Engineer: A tyrosine sits on a loop at this site on N-(5'-phosphoribosyl)anthranilate isomerase from Citrifermentans bemidjiense, and our minibinder lies against it.

The target is: MTKVKICGITTLEDALMAVEAGADALGFVFFEKSPRYIGPEAAARIIRELPPFVQVVGLFVNAELDFVNRTADTCGLDLVQLHGEESPAYCGLVRRRVMKAFRVRGAESLAALADYKVSAYLLDAYSPASHGGTGERFDWDHAVAAKGQGRIVLAGGLDPDNVAQAVAKVAPYAVDVSSGVELSPGRKDPEKVRRLIAEAKKIALI

The starting binder is: QKSEEKNEELFEWFYELALEKIGSKSEEDRELLRKLLRKDQEGGRFEAYLIDSGDFVNHIAQVFDEEKRRQ

Here is the predicted structure of the unmutated complex.
């Protein structure tokens, strides 16, 4: 069963709603330039209220290593997501399990994955109009090919209307969703979150 | 040199996403899109969208539509 990460959590209400809907992981964005940014102390306050079996993921972009490791300790992060140009050596110095993100443009985008020995590889494989005007075709072949490298987390424009097709095509370890289930940046839509998780996990809504 | 190459790769990545979203075939629309993207790049706005391609697509579609109405 594909795992679901809901990223861009900024309030306790949204965090608890996502967990109740069946999210396996929550993402907290520690990148100040993101409209979904949350400060480490505010995130720690939310995280202390979470039930114990949800994964807590901190997202960083080209941050100082000491900031990453201190924030992981302060918040009690389970996993660190590195979404910038962080090197393989940098990943090895993070004191938590690492997920490294890559932007996919074509097969050559995947060459760098082999340089990384991390717990998961997140691929932003967004293709909004790849289907030549149809919503049925998704060009996720590169994500399929990357599964030989390790655990793939599929990201990039996923929403309740396309996630089932993405899961069927790619069969990833997990899907990652942020804006596709929001009312506005950093505020989640409970109906979209519930639908997204149900579609990704093939759970029927009555 | 490597910095310039990476910056151009990022621009092309955003450009291709934006072009797919607006669906235009016209060279006039392509040139307008490049202009808007260079403005966003120079203004540092690309960083706001680094981690969420869907958010970028929505942003650029809105900016493009607004600029087309002004013309």

Analyst: That is Tyr126, in a site that also offers Arg36, Arg103 and Arg105. All structures and binding outcomes here are predictions from a modeled interface, not measurements. Mutations are in the binder, and three-letter names mean target residues unless I say otherwise.

Engineer: What about glutamate 16 to aspartate, aspartate 52 to serine and aspartate 55 to phenylalanine?

Analyst: The variant ranks far lower than the start, with no reliable placement on the target. Both original aspartates form salt bridges with Arg36, so losing their charges is a plausible cause. Position 16 only grazes Arg105.

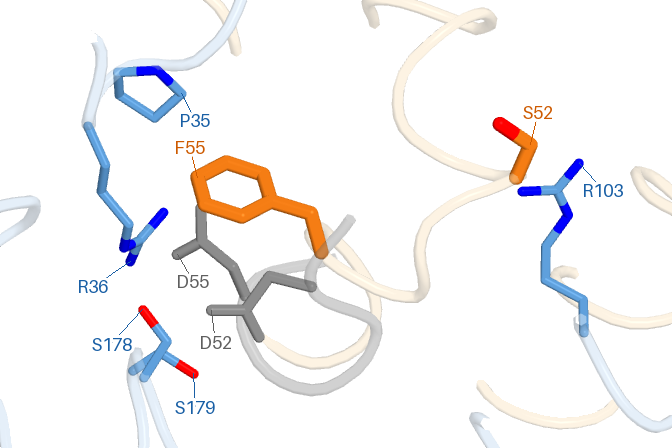
Aspartate 52 to serine and aspartate 55 to phenylalanine, overlaid on the earlier pose near Arg36 and Ser179, with old side chains gray, new ones orange and target residues blue. Dashes in these pictures mark polar contacts in a single prediction; the discussion ignores those that don't recur across predictions.

Engineer: Lysine 2 to leucine, leucine 50 to isoleucine and isoleucine 51 to histidine?

Analyst: This is predicted to bind better and becomes the best design so far. In the binder's loop, isoleucine 50 settles against Val61 and makes a backbone hydrogen bond to His83. Histidine 51 keeps the old packing on Val29, Leu59 and His83 and adds a hydrogen bond to Ser34. Leucine 2 and nearby binder residues engage Glu85. No one mutation can take the credit.

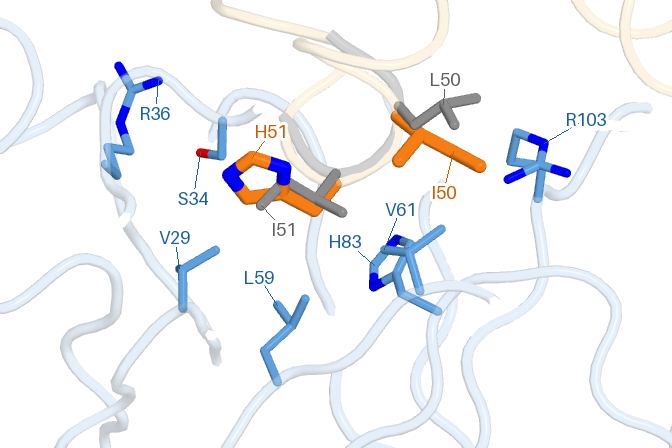
Leucine 50 to isoleucine and isoleucine 51 to histidine, near Ser34, Val61 and His83.

Engineer: Tryptophan 13 to tyrosine with aspartate 52 to asparagine?

Analyst: It ranks lower, and the binder shifts. Tyrosine still lies against Arg103 and Arg105 but loses Asp124. Asparagine gives up the hydrogen bonds to Ser179, making a backbone one to Asp124 instead. Either change could be responsible.

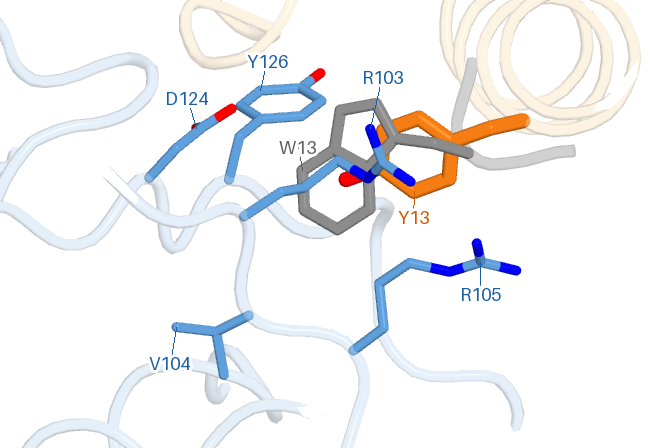
Tryptophan 13 to tyrosine, beside Arg103, Arg105 and Asp124.

Engineer: Lysine 21 to leucine?

Analyst: The ranking holds about level, so lysine stays. Both side chains rest on Pro128, which suggests that lysine's carbon chain already supplies the nonpolar contact.

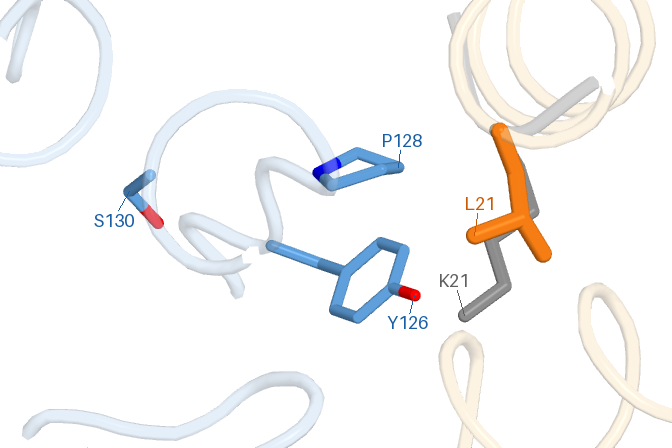
Lysine 21 to leucine, next to Pro128.

Engineer: Leucine 10 to glutamate, alanine 48 to methionine and aspartate 55 to arginine?

Analyst: Predicted binding is much worse, and no dependable pose emerges. Arginine would put a positive charge where aspartate pairs with Arg36. Leucine's packing on Arg103 and the small side chain at 48 also go, so the cause is uncertain.

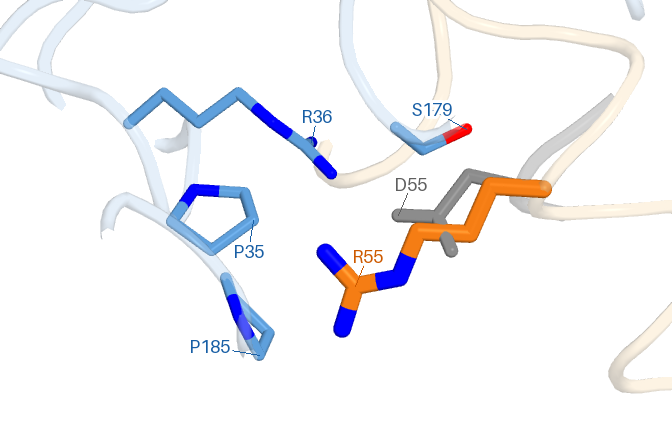
Aspartate 55 to arginine, near Arg36 and Ser179.

Engineer: Aspartate 52 to threonine alone?

Analyst: That ranks far lower, with no trustworthy pose. The aspartate hydrogen-bonds to both the side chain and backbone of Ser179. A short, branched, neutral residue probably cannot stand in for its carboxylate.

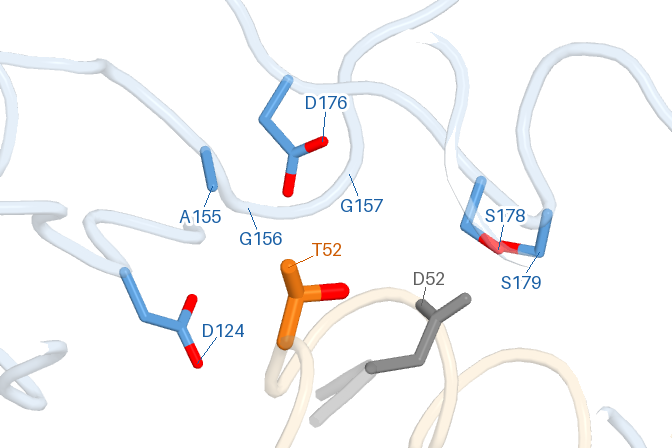
Aspartate 52 to threonine, near Ser178 and Ser179.

Engineer: Lysine 6 to asparagine, leucine 17 to valine and aspartate 52 to asparagine?

Analyst: The variant is predicted to bind worse, in a shifted pose. Position 6 gains a hydrogen bond to Glu85, and valine keeps Tyr126 and Pro128 while adding Ser127. But position 52 again loses Ser179, consistent with a need for the charged group.

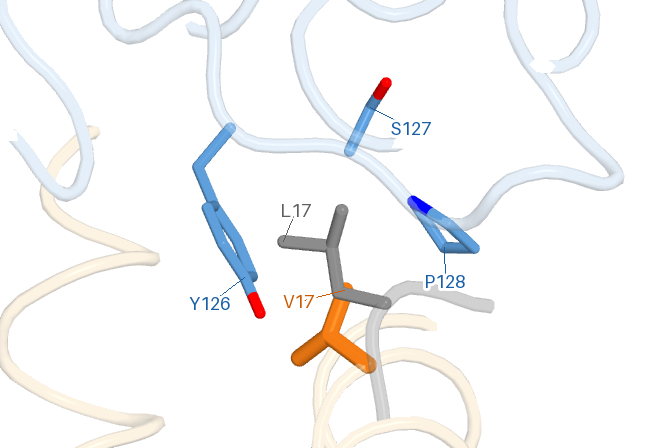
Leucine 17 to valine, beside Tyr126, Ser127 and Pro128.

Engineer: Leucine 2 to asparagine and glycine 54 to tyrosine?

Analyst: Together they rank lower. Position 2 lets go of Glu85, and the binder's Ser3 loses its hydrogen bonds there. Tyrosine packs against Gly157, which glycine only brushes. Its ring may be too bulky, though the lost Glu85 contacts could equally explain the result.

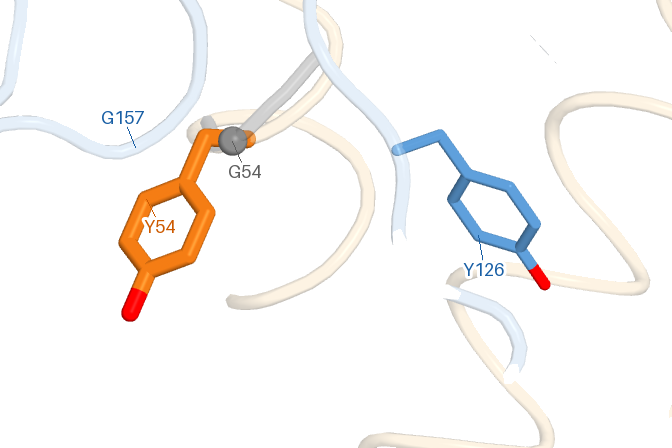
Glycine 54 to tyrosine, near Tyr126 and Gly157.

Engineer: Leucine 10 to isoleucine and leucine 17 to valine?

Analyst: Worse binding is predicted. Position 10 still meets Arg103, and 17 still meets Tyr126 and Pro128, so the contacts don't explain it. Both replacements branch close to the backbone, which helices generally tolerate less well than leucine.

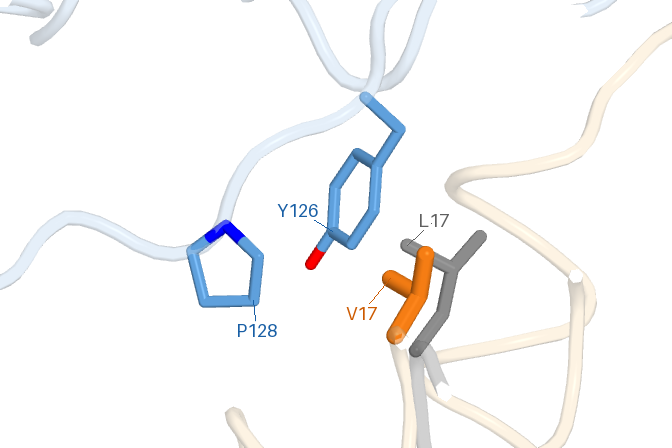
Leucine 17 to valine, against Tyr126 and Pro128.

Engineer: Alanine 48 to phenylalanine?

Analyst: It ranks much lower. The ring presses on Lys33, Ser34 and Pro35, which alanine only skims, but the binder moves and loses its hydrogen bonds to Glu85 and its contact from position 21 to Pro128. I infer there is little room here, which also fits the methionine variant.

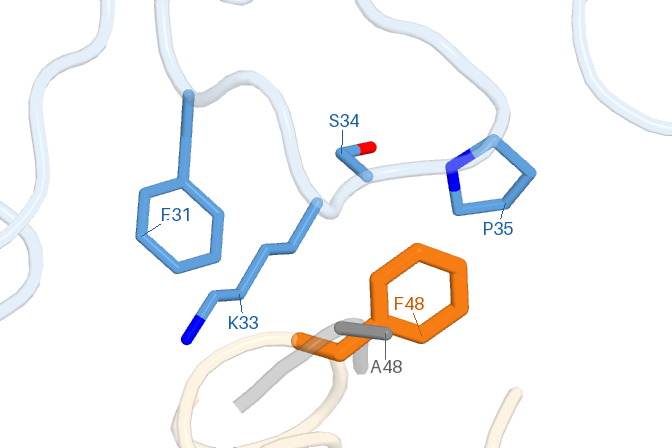
Alanine 48 to phenylalanine, beside Phe31, Lys33, Ser34 and Pro35.

Engineer: Histidine 51 to alanine?

Analyst: Predicted binding is essentially unchanged, and histidine stays. Alanine keeps Leu59 and His83 but loses Val29 and Ser34. Those contacts seem dispensable, or are offset by new ones from binder positions 1 and 16.

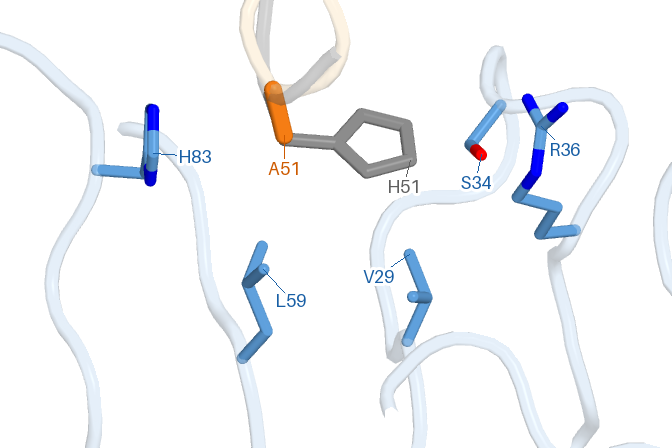
Histidine 51 to alanine, near Val29, Ser34, Leu59 and His83.

Engineer: Lysine 6 to methionine with glutamate 47 to lysine?

Analyst: The pair ranks about the same and is not kept. Methionine still packs on Glu85 and removes a positive charge near Arg103, while position 47 loses its salt bridge to Lys33. The effects may cancel, or both may be small.

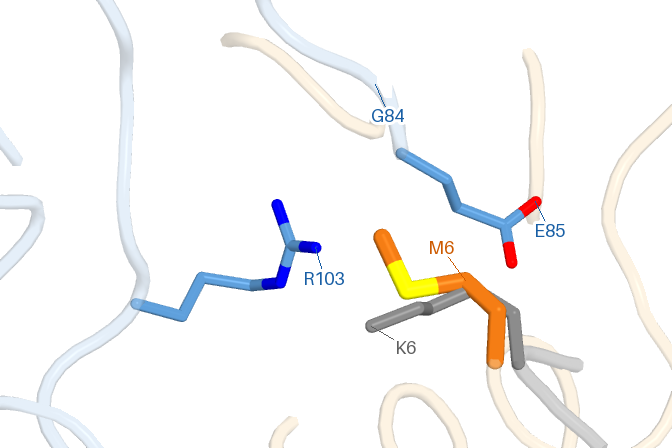
Lysine 6 to methionine, near Glu85 and Arg103.

Engineer: Lysine 6 to glutamine?

Analyst: The ranking barely moves, so lysine remains. Glutamine keeps the Glu85 packing and hydrogen-bonds to Asn62, but binder positions 3 and 50 lose hydrogen bonds to Glu85 and His83. It looks like an even trade.

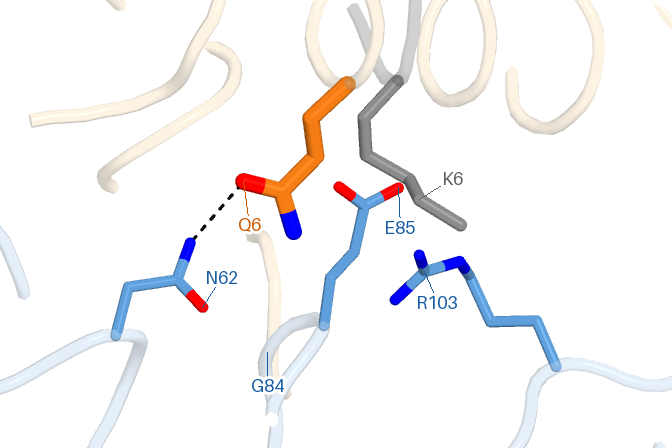
Lysine 6 to glutamine, near Asn62, Glu85 and Arg103.

Engineer: Tryptophan 13 to aspartate?

Analyst: This ranks higher and is now the best design so far. Tryptophan lies against Arg103, Arg105 and Asp124, whereas aspartate forms salt bridges with both arginines. Matching their charge appears to be worth more than covering them with a ring, even though binder position 10 loses its packing on Arg103.

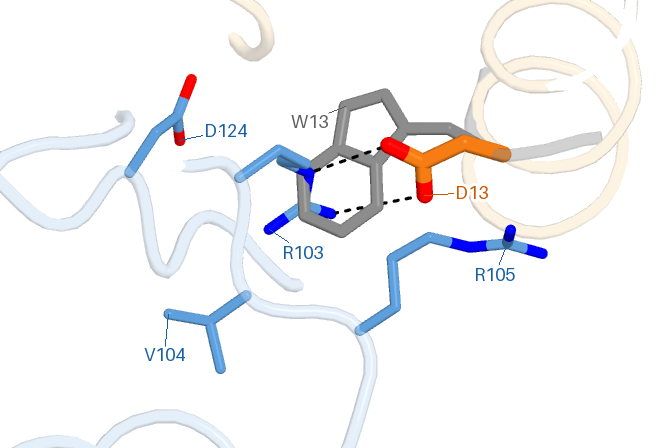
Tryptophan 13 to aspartate, beside Arg103 and Arg105.

Engineer: Phenylalanine 14 to arginine?

Analyst: It is predicted to bind far worse. Neither residue makes lasting contact with the target, so the interface offers no explanation. Phenylalanine may support the binder's own helix packing, which a charged residue could disturb.

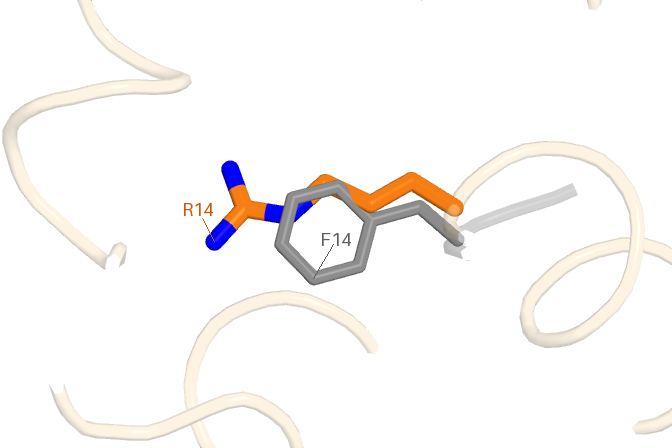
Phenylalanine 14 to arginine, with no target residue close enough to show.

Engineer: And lysine 6 to glutamine, with aspartate now at 13?

Analyst: Here it ranks lower. Both residues pack on Glu85, and the contacts give no clear reason, though the earlier bond to Asn62 is absent. A mutation's effect can depend on the surrounding sequence.

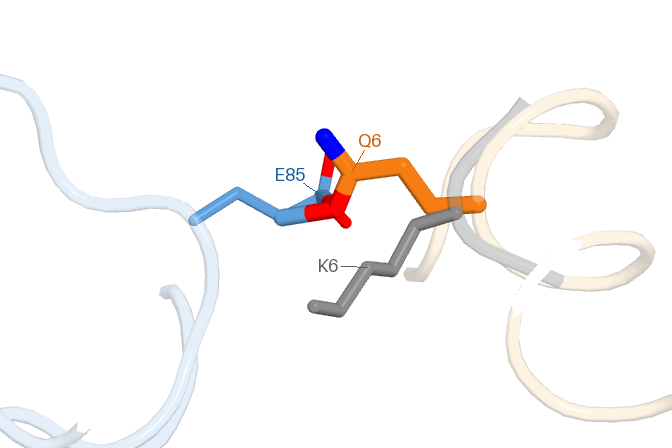
Lysine 6 to glutamine, next to Glu85.

Engineer: Serine 53 to threonine and glycine 54 to alanine?

Analyst: Better binding is predicted, making this the best design so far. Threonine preserves serine's hydrogen bonds to Asp124 and its contact with Tyr126. Alanine packs on that ring, which glycine hardly reaches, and may steady the helix. The binder's Glu9 also gains a salt bridge to Arg103. The two mutations' contributions can't be separated.

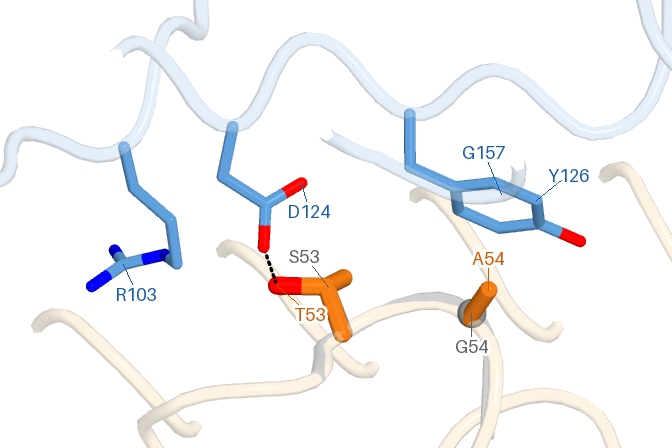
Serine 53 to threonine and glycine 54 to alanine, near Asp124 and Tyr126.

Engineer: Lysine 6 to glutamine, aspartate 55 to alanine and phenylalanine 56 to serine?

Analyst: The variant ranks far lower. Alanine loses the Arg36 salt bridge and only grazes Ser179, and the binder's Glu9 loses Arg103. Glutamine still packs on Glu85. Position 56 has no stable target contact either way, but serine might weaken the fold, so several causes are possible.

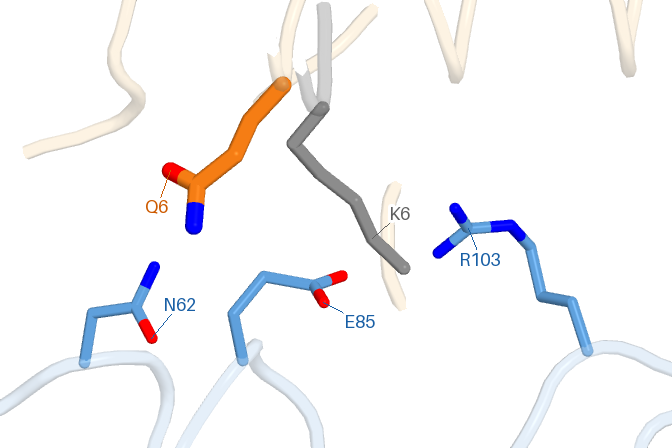
Lysine 6 to glutamine, with Asn62, Glu85 and Arg103 shown.

Engineer: Which design is best overall?

Analyst: The one carrying binder residues Leu2, Asp13, Ile50, His51, Thr53 and Ala54. It is predicted to bind far better than the start, with a confidently modeled interface.

Its sequence is: QLSEEKNEELFEDFYELALEKIGSKSEEDRELLRKLLRKDQEGGRFEAYIHDTADFVNHIAQVFDEEKRRQ

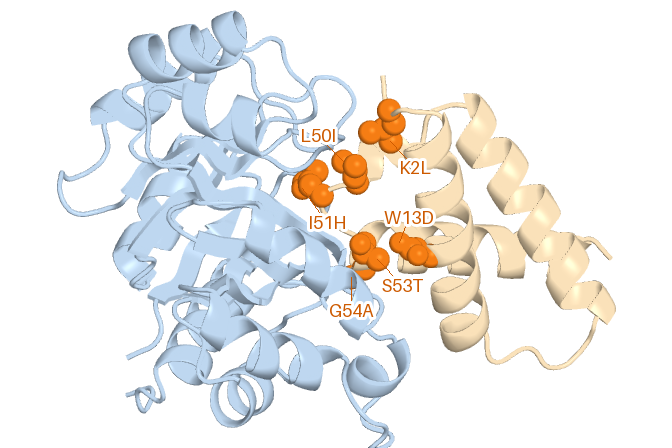
The final complex, with the target pale blue, the binder pale orange and side chains that differ from the start as orange spheres.

Engineer: So what does this target want from a binder?

Analyst: The predictions favor well-placed acidic side chains: aspartate 13 between Arg103 and Arg105, aspartate 52 at Ser179, and aspartate 55 at Arg36, although 55 is only ever changed alongside other positions. Around Tyr126 they favor leucine 17, alanine 54, valine 57 and a threonine at 53 that also hydrogen-bonds to Asp124. Isoleucine 50 covers Val61, leucine 10 rests on Arg103, and serine 3 and lysine 6 hold Glu85. Positions 21 and 51 tolerate the nonpolar replacements tried.

They disfavor removing the charge at 52 or 55, bulk at 48 and possibly 54, and the variants with valine at 17. They also favor keeping phenylalanine 14, although it makes no steady contact with the target.